Engineer: The target is a toxin from Alphaproteobacteria: MAEFLLTPRALSDLDAIAEYTIVHWGRQQAETYISDLISRMEWLAADPNLGTPRDEVAPGYRSFPQGQHVLFYLVDQDHIAIIGIPHKSMDIEAHLI

The starting design is a 77-residue minibinder: MKKIFDILFMIFQRLMEASKGSETLIKIQLGNMRSVLNQIGPKLKTEEDKALLADLFDKVEALFQEYLAAYRARAAQ

Modelled complex:
């Protein structure tokens, strides 16, 4: 069983995503979307090498896209730490500039 | 505000389950959850929403105690 945690920043990101998706999609779709993000975190915790290295952002960072967002994480010995969940368009825009 | 808090508690349940294998991770996750709730409190305007937040704090503490007790029971075996 692979374990993970969310940093306060990542948890705040997830709360903001929930608020946005409730307002725009309604509760049921928001719940499904949030559940899928968390399931992706579980999947990455089981095999952290599935994400893409992102050392250009910061040493040891990895990322994996899910829906309209990108999960950023670090790998520890016995868990991963989700450090942020930026919107997909923000990541792309930062890269191009 | 009740819909948002319901989803937030579902998130907390999932995250605590993800941390259940380590007492240290259970405690860190509680701290992160409390940090987020403390950021929400000053933004609330109605007594109804403040009461919902107070209830959410209580539910998070109960969730933490449940997972901590379960971990300690497993560790004692």
């Amino acid at each position: 069983m692979a374990e993970f945690l969310l940093t306060p920043r990542a948890l705040s990101d997830l709360d903001a995503i929930a608020e946005y998706t409730i307002v725009h999609w309604g509760r049921q779709q928001a719940e499904t979307y949030i559940s899928d993000l968390i399931s992706r975190m579980e999947w990455l915790a089981a095999d952290p090498n599935l994400g893409t290295p992102r050392d250009e952002v910061a040493p040891g960072y990895r990322s994996f896209p899910q829906g309209q967002h990108v999960l950023f994480y670090l790998v520890d010995q016995d868990h991963i730490a989700i450090i942020g969940i930026p919107h997909k368009s923000m990541d792309i825009e930062a890269h191009l500039i | 505000m009740k819909k948002i808090f319901d989803i937030l508690f579902m998130i907390f349940q999932r995250l605590m389950e993800a941390s259940k294998g380590s007492e240290t991770l259970i405690k860190i996750q509680l701290g992160n959850m409390r940090s987020v709730l403390n950021q929400i409190g000053p933004k609330l305007k109605t007594e109804e929403d403040k009461a919902l937040l107070a209830d959410l704090f209580d539910k998070v503490e109960a969730l933490f105690q449940e997972y901590l007790a379960a971990y300690r029971a497993r560790a004692a075996q």

What does the site look like?

Analyst: The target offers a strand, Glu3 to Leu6, beside a helical surface bearing hydrophobic Leu11, Leu14, Ile22, Ile34 and Ile38 and charged Arg27, Glu31 and Glu42. The binder's first helix spans the helices and strand, while its second meets the strand, Pro8 and Leu11. All structures and binding changes here are computed predictions, not measurements.

Engineer: Is the binder substitution Leu25Gln affinity-enhancing, affinity-reducing or affinity-neutral?

Analyst: Strongly affinity-reducing, by prediction. In the second helix, leucine rests against target Glu3 and His79. With polar glutamine, no reliable bound arrangement emerges, suggesting that this contact needs a nonpolar surface.

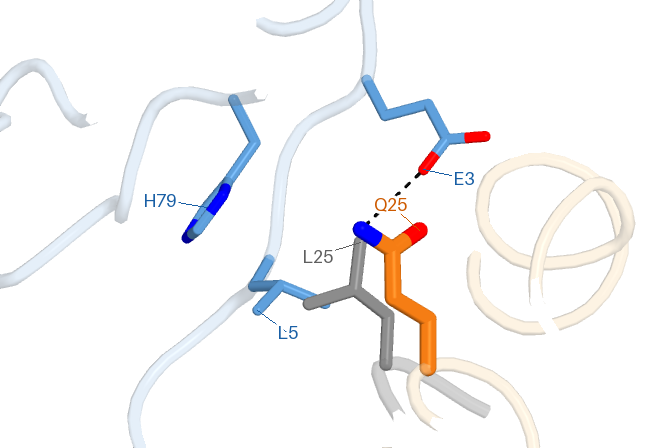
Leu25Gln is shown with the old side chain gray, the new one orange, and target Glu3, Leu5 and His79 blue. These views use one predicted model apiece and draw its polar contacts as dashes; a bond that most other predictions lack is treated as absent in the text.

Engineer: How does Met10Lys look for binding?

Analyst: Poor; predicted binding deteriorates sharply. This first-helix methionine lies against target Ile34. Lysine instead forms a salt bridge with target Glu31 but approaches positive Arg27. Lost packing and repulsion probably outweigh the bridge.

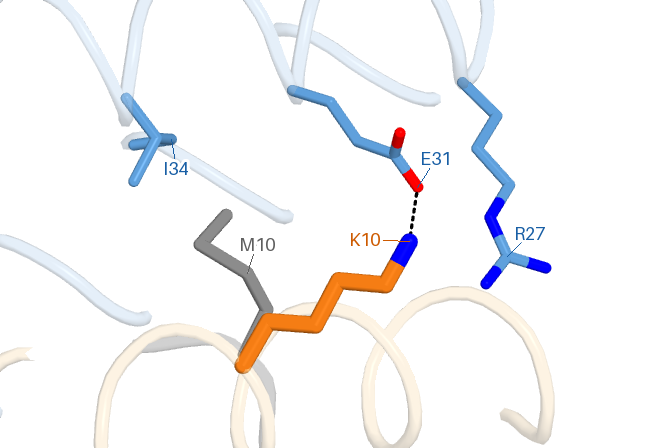
Met10Lys is shown with target Arg27, Glu31 and Ile34.

Engineer: I'm deciding whether to order Met10Phe. Does it bind better or worse than the start?

Analyst: Worse; modelled binding drops. Phenylalanine only grazes target Ile34, and binder Arg14 and Ser19 each lose a hydrogen bond. A rigid ring seems to fit less well than flexible methionine.

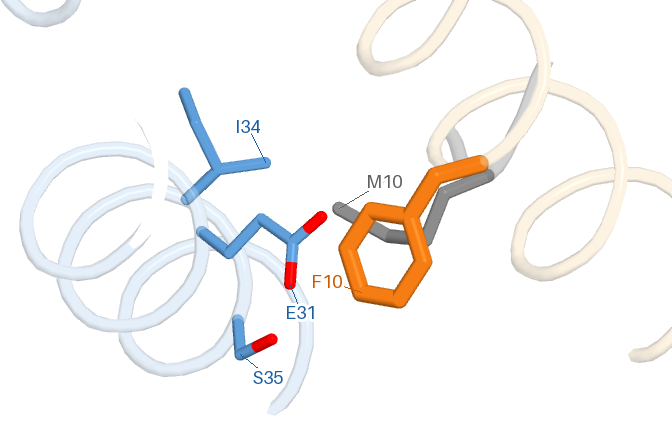
Met10Phe is shown with target Glu31, Ile34 and Ser35.

Engineer: How would you categorise Leu15Ala?

Analyst: Strongly affinity-enhancing in the prediction, so it becomes the current lead. In the first helix, leucine touches target Phe4 and Leu6, whereas alanine keeps only Leu6. However, binder Ile28, Asn32 and Ser35 gain contacts with target Leu5, Thr7 and Pro8, respectively. Removing bulk apparently lets the second helix settle closer.

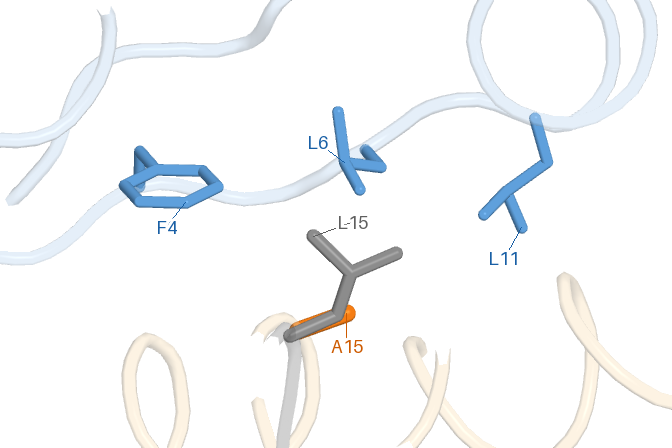
Leu15Ala is shown with target Phe4, Leu6 and Leu11.

Engineer: How does Ile11Glu look on that background?

Analyst: Very poor; computed binding falls steeply. Isoleucine in the first helix meets target Leu14 and Ile34. The glutamate variant cannot be placed confidently, plausibly because burying a charge among those hydrophobic residues is costly.

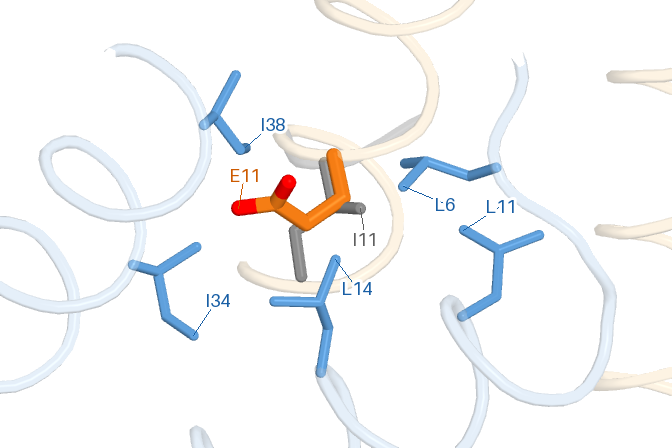
Ile11Glu is overlaid on the earlier design's pose, with target Leu6, Leu11, Leu14, Ile34 and Ile38.

Engineer: Would Asp6Trp bind better or worse than the current lead?

Analyst: Worse, by prediction. This first-helix aspartate forms a salt bridge with target Arg27. Tryptophan touches target Arg27 and Glu31 but cannot pair charges, and binder Ile4 loses target Ile22. The added surface seems inadequate compensation.

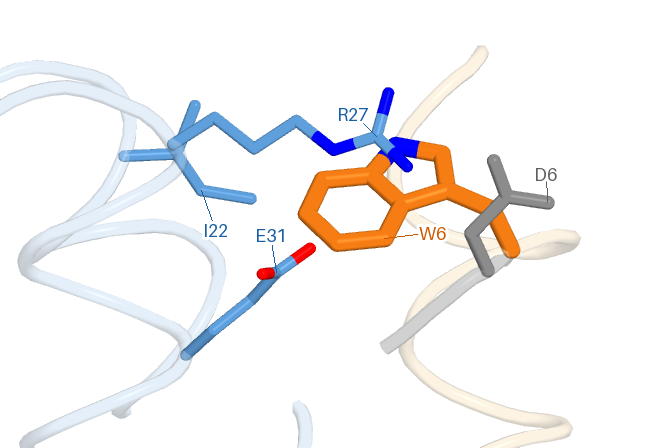
Asp6Trp is shown with target Ile22, Arg27 and Glu31.

Engineer: Which category fits Gln29Asn?

Analyst: About affinity-neutral, as modelled, so the lead stays. From the second helix, glutamine contacts target Leu5 and hydrogen-bonds to the Leu6 backbone. Shorter asparagine hardly reaches either, and some contacts elsewhere disappear. The contacts don't explain why this costs so little.

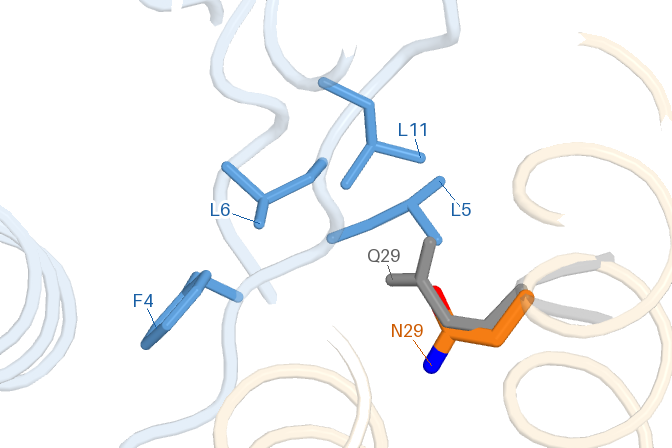
Gln29Asn is shown with target Phe4, Leu5, Leu6 and Leu11.

Engineer: What is the outlook for Ala15Phe?

Analyst: Poor; expected binding is far weaker. Alanine sits against target Leu6, while phenylalanine yields no dependable pose. There is probably too little room for the ring.

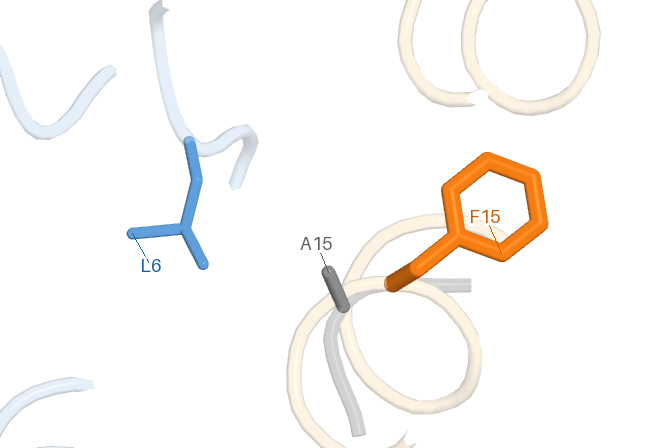
Ala15Phe is overlaid on the earlier design's pose, with target Leu6.

Engineer: If I order Ala15Ile, should I expect better or worse binding?

Analyst: Far worse, the model predicts. Isoleucine reaches target Phe4 and Leu11 as well as Leu6, but binder Ala18 and Gln29 lose their hydrogen bonds to the target strand, and binder Ile28 leaves target Leu5. The branched side chain may wedge the surfaces apart.

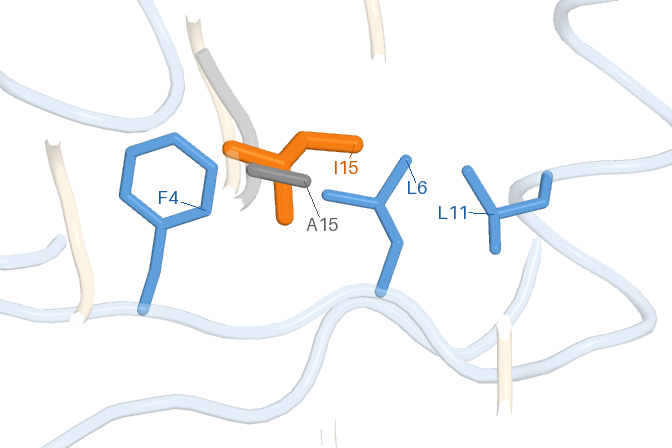
Ala15Ile is shown with target Phe4, Leu6 and Leu11.

Engineer: How do you classify Met33Gly?

Analyst: As strongly reducing predicted affinity. Methionine only brushes target Leu11, yet glycine leaves the binding geometry uncertain. Its flexibility and missing side chain may destabilise the binder's second helix.

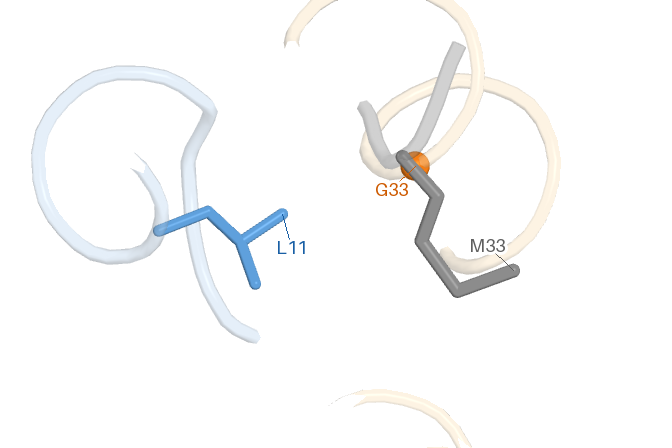
Met33Gly is shown with target Leu11.

Engineer: And how does Met33Phe look?

Analyst: Poor; modelled binding deteriorates greatly. Phenylalanine makes fuller contact with target Leu11, but the binder shifts. Despite new contacts elsewhere, binder Asp6 loses its salt bridge to target Arg27, and binder Ile4 leaves target Glu19. Methionine may help maintain the binder's shape and seating.

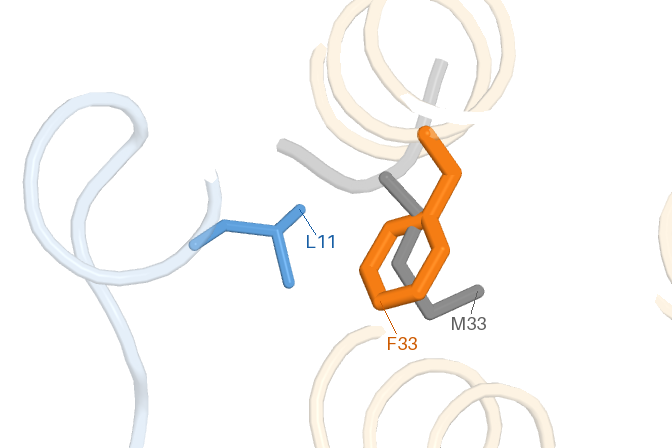
Met33Phe is shown with target Leu11.

Engineer: I'm considering Leu8Tyr. Better or worse than the current lead?

Analyst: Neither; predicted binding is about the same, and it isn't kept. This first-helix leucine skims target Asp15, whereas tyrosine lies against it and donates a hydrogen bond. That bond may merely replace one with water.

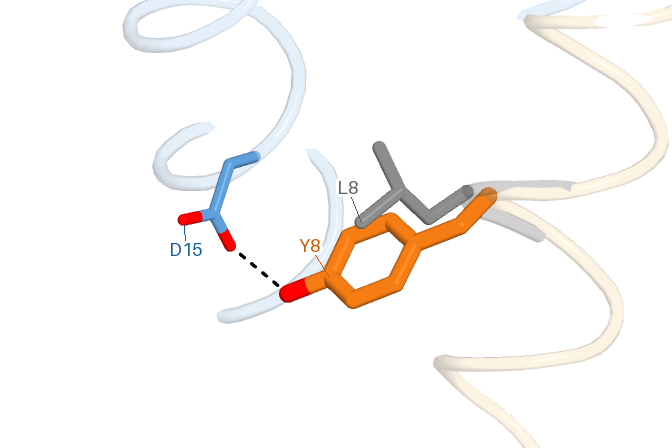
Leu8Tyr is shown with target Asp15.

Engineer: Is Lys3Asp enhancing, reducing or neutral?

Analyst: Affinity-enhancing, by prediction, and it joins Leu15Ala in the current lead. Near the start of the first helix, lysine touches target Ile22 and Arg27. Aspartate gives up Ile22 but forms a salt bridge with Arg27, alongside binder Asp6. Replacing a like charge with an opposite one probably explains the gain.

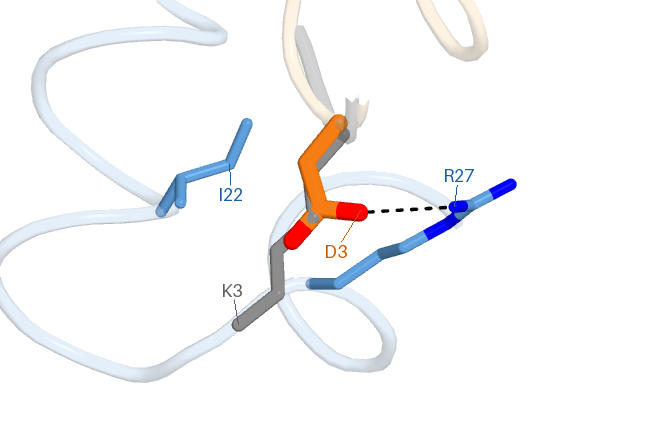
Lys3Asp is shown with target Ile22 and Arg27.

Engineer: How does Ala18Glu look for binding?

Analyst: Very poor; computed binding drops sharply. This first-helix alanine nestles against target Phe4, with a hydrogen bond between their backbones. Glutamate gives no convincing complex, perhaps because its size and charge prevent so close an approach.

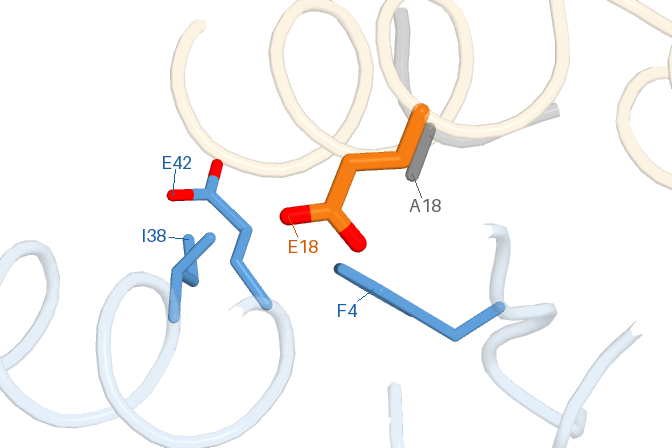
Ala18Glu is overlaid on the earlier design's pose, with target Phe4, Ile38 and Glu42.

Engineer: Would ordering Ser35His get me a better or worse binder?

Analyst: Neither; expected binding is about level, so serine stays. Both side chains touch target Pro8 from the second helix, and the larger one adds no new contact.

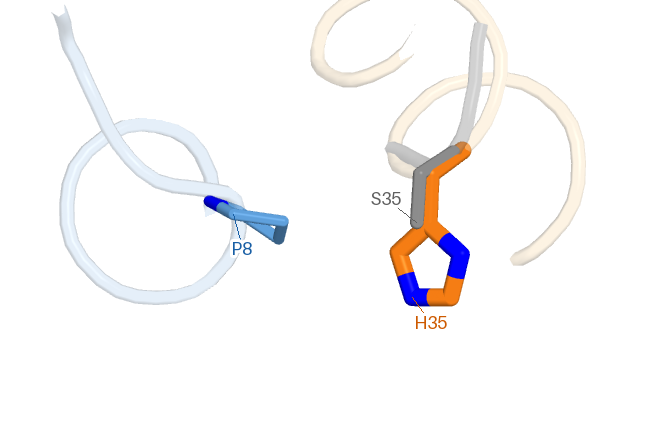
Ser35His is shown with target Pro8.

Engineer: Where does Gln29Leu fall?

Analyst: Roughly affinity-neutral in the model, leaving the lead unchanged. Leucine loses glutamine's hydrogen bond to target Leu6 and only grazes the strand. Elsewhere, binder Ala18 loses its backbone bond, while binder Met33 replaces Phe12 against target Leu11. Gains and losses may offset each other.

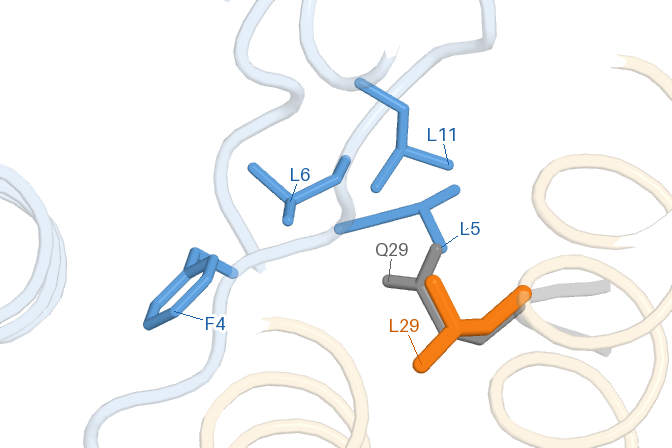
Gln29Leu is shown with target Phe4, Leu5, Leu6 and Leu11.

Engineer: How does Ala15Tyr look?

Analyst: Poor; predicted binding is much weaker. Tyrosine trades alanine's contact with target Leu6 for Phe4 and Leu5. Binder Ala18 loses its backbone bond, and binder Phe12 and Leu25 part from target Leu11 and Leu5, respectively. Again, bulk here seems to disturb the surrounding fit.

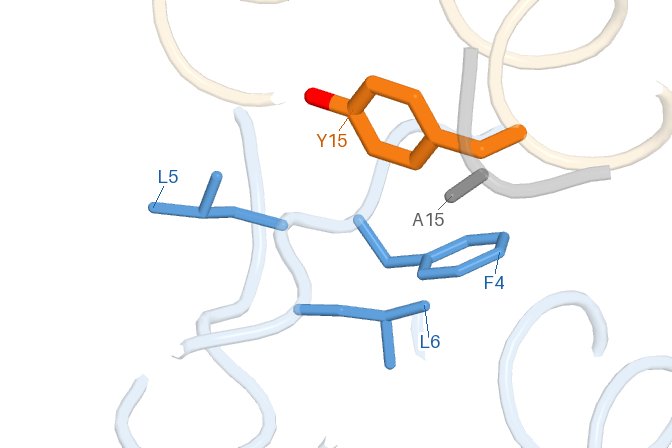
Ala15Tyr is shown with target Phe4, Leu5 and Leu6.

Engineer: Which design comes out best overall?

Analyst: The one carrying Lys3Asp and Leu15Ala, which has a confidently modelled interface and far better predicted binding than the start: MKDIFDILFMIFQRAMEASKGSETLIKIQLGNMRSVLNQIGPKLKTEEDKALLADLFDKVEALFQEYLAAYRARAAQ

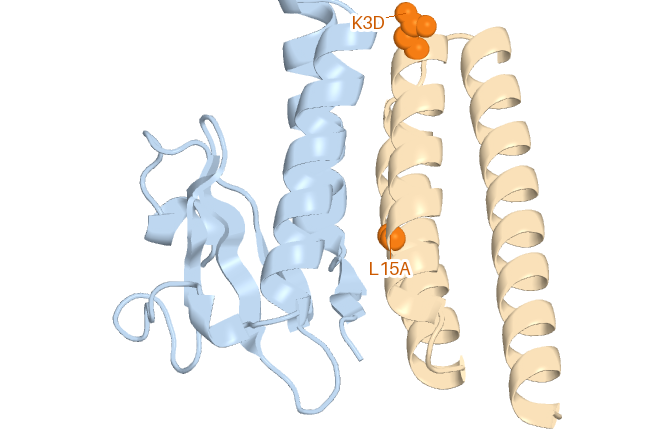
The final complex is shown with the target pale blue, the binder pale orange, and the Lys3Asp and Leu15Ala side chains as orange spheres.

Engineer: What does this target want from a binder?

Analyst: The predictions favor hydrophobic side chains at binder positions 10, 11 and 25: methionine against target Ile34, isoleucine against Leu14 and Ile34, and leucine against Glu3, Leu5 and His79. They favor aspartates at binder positions 3 and 6, facing target Arg27, and alanines at 15 and 18, where the binder closely approaches the strand. Binder Arg14, Ser19 and Asn32 add hydrogen bonds, though no variant tests them directly.

Binder positions 8, 29 and 35 tolerate the substitutions tried without benefiting. The predictions argue against bulk at 15, glutamate at 11 or 18, lysine or phenylalanine at 10, glutamine at 25, tryptophan at 6, and replacing Met33 with glycine or phenylalanine. Above all, they favor a close overall fit over extra contacts from one large side chain.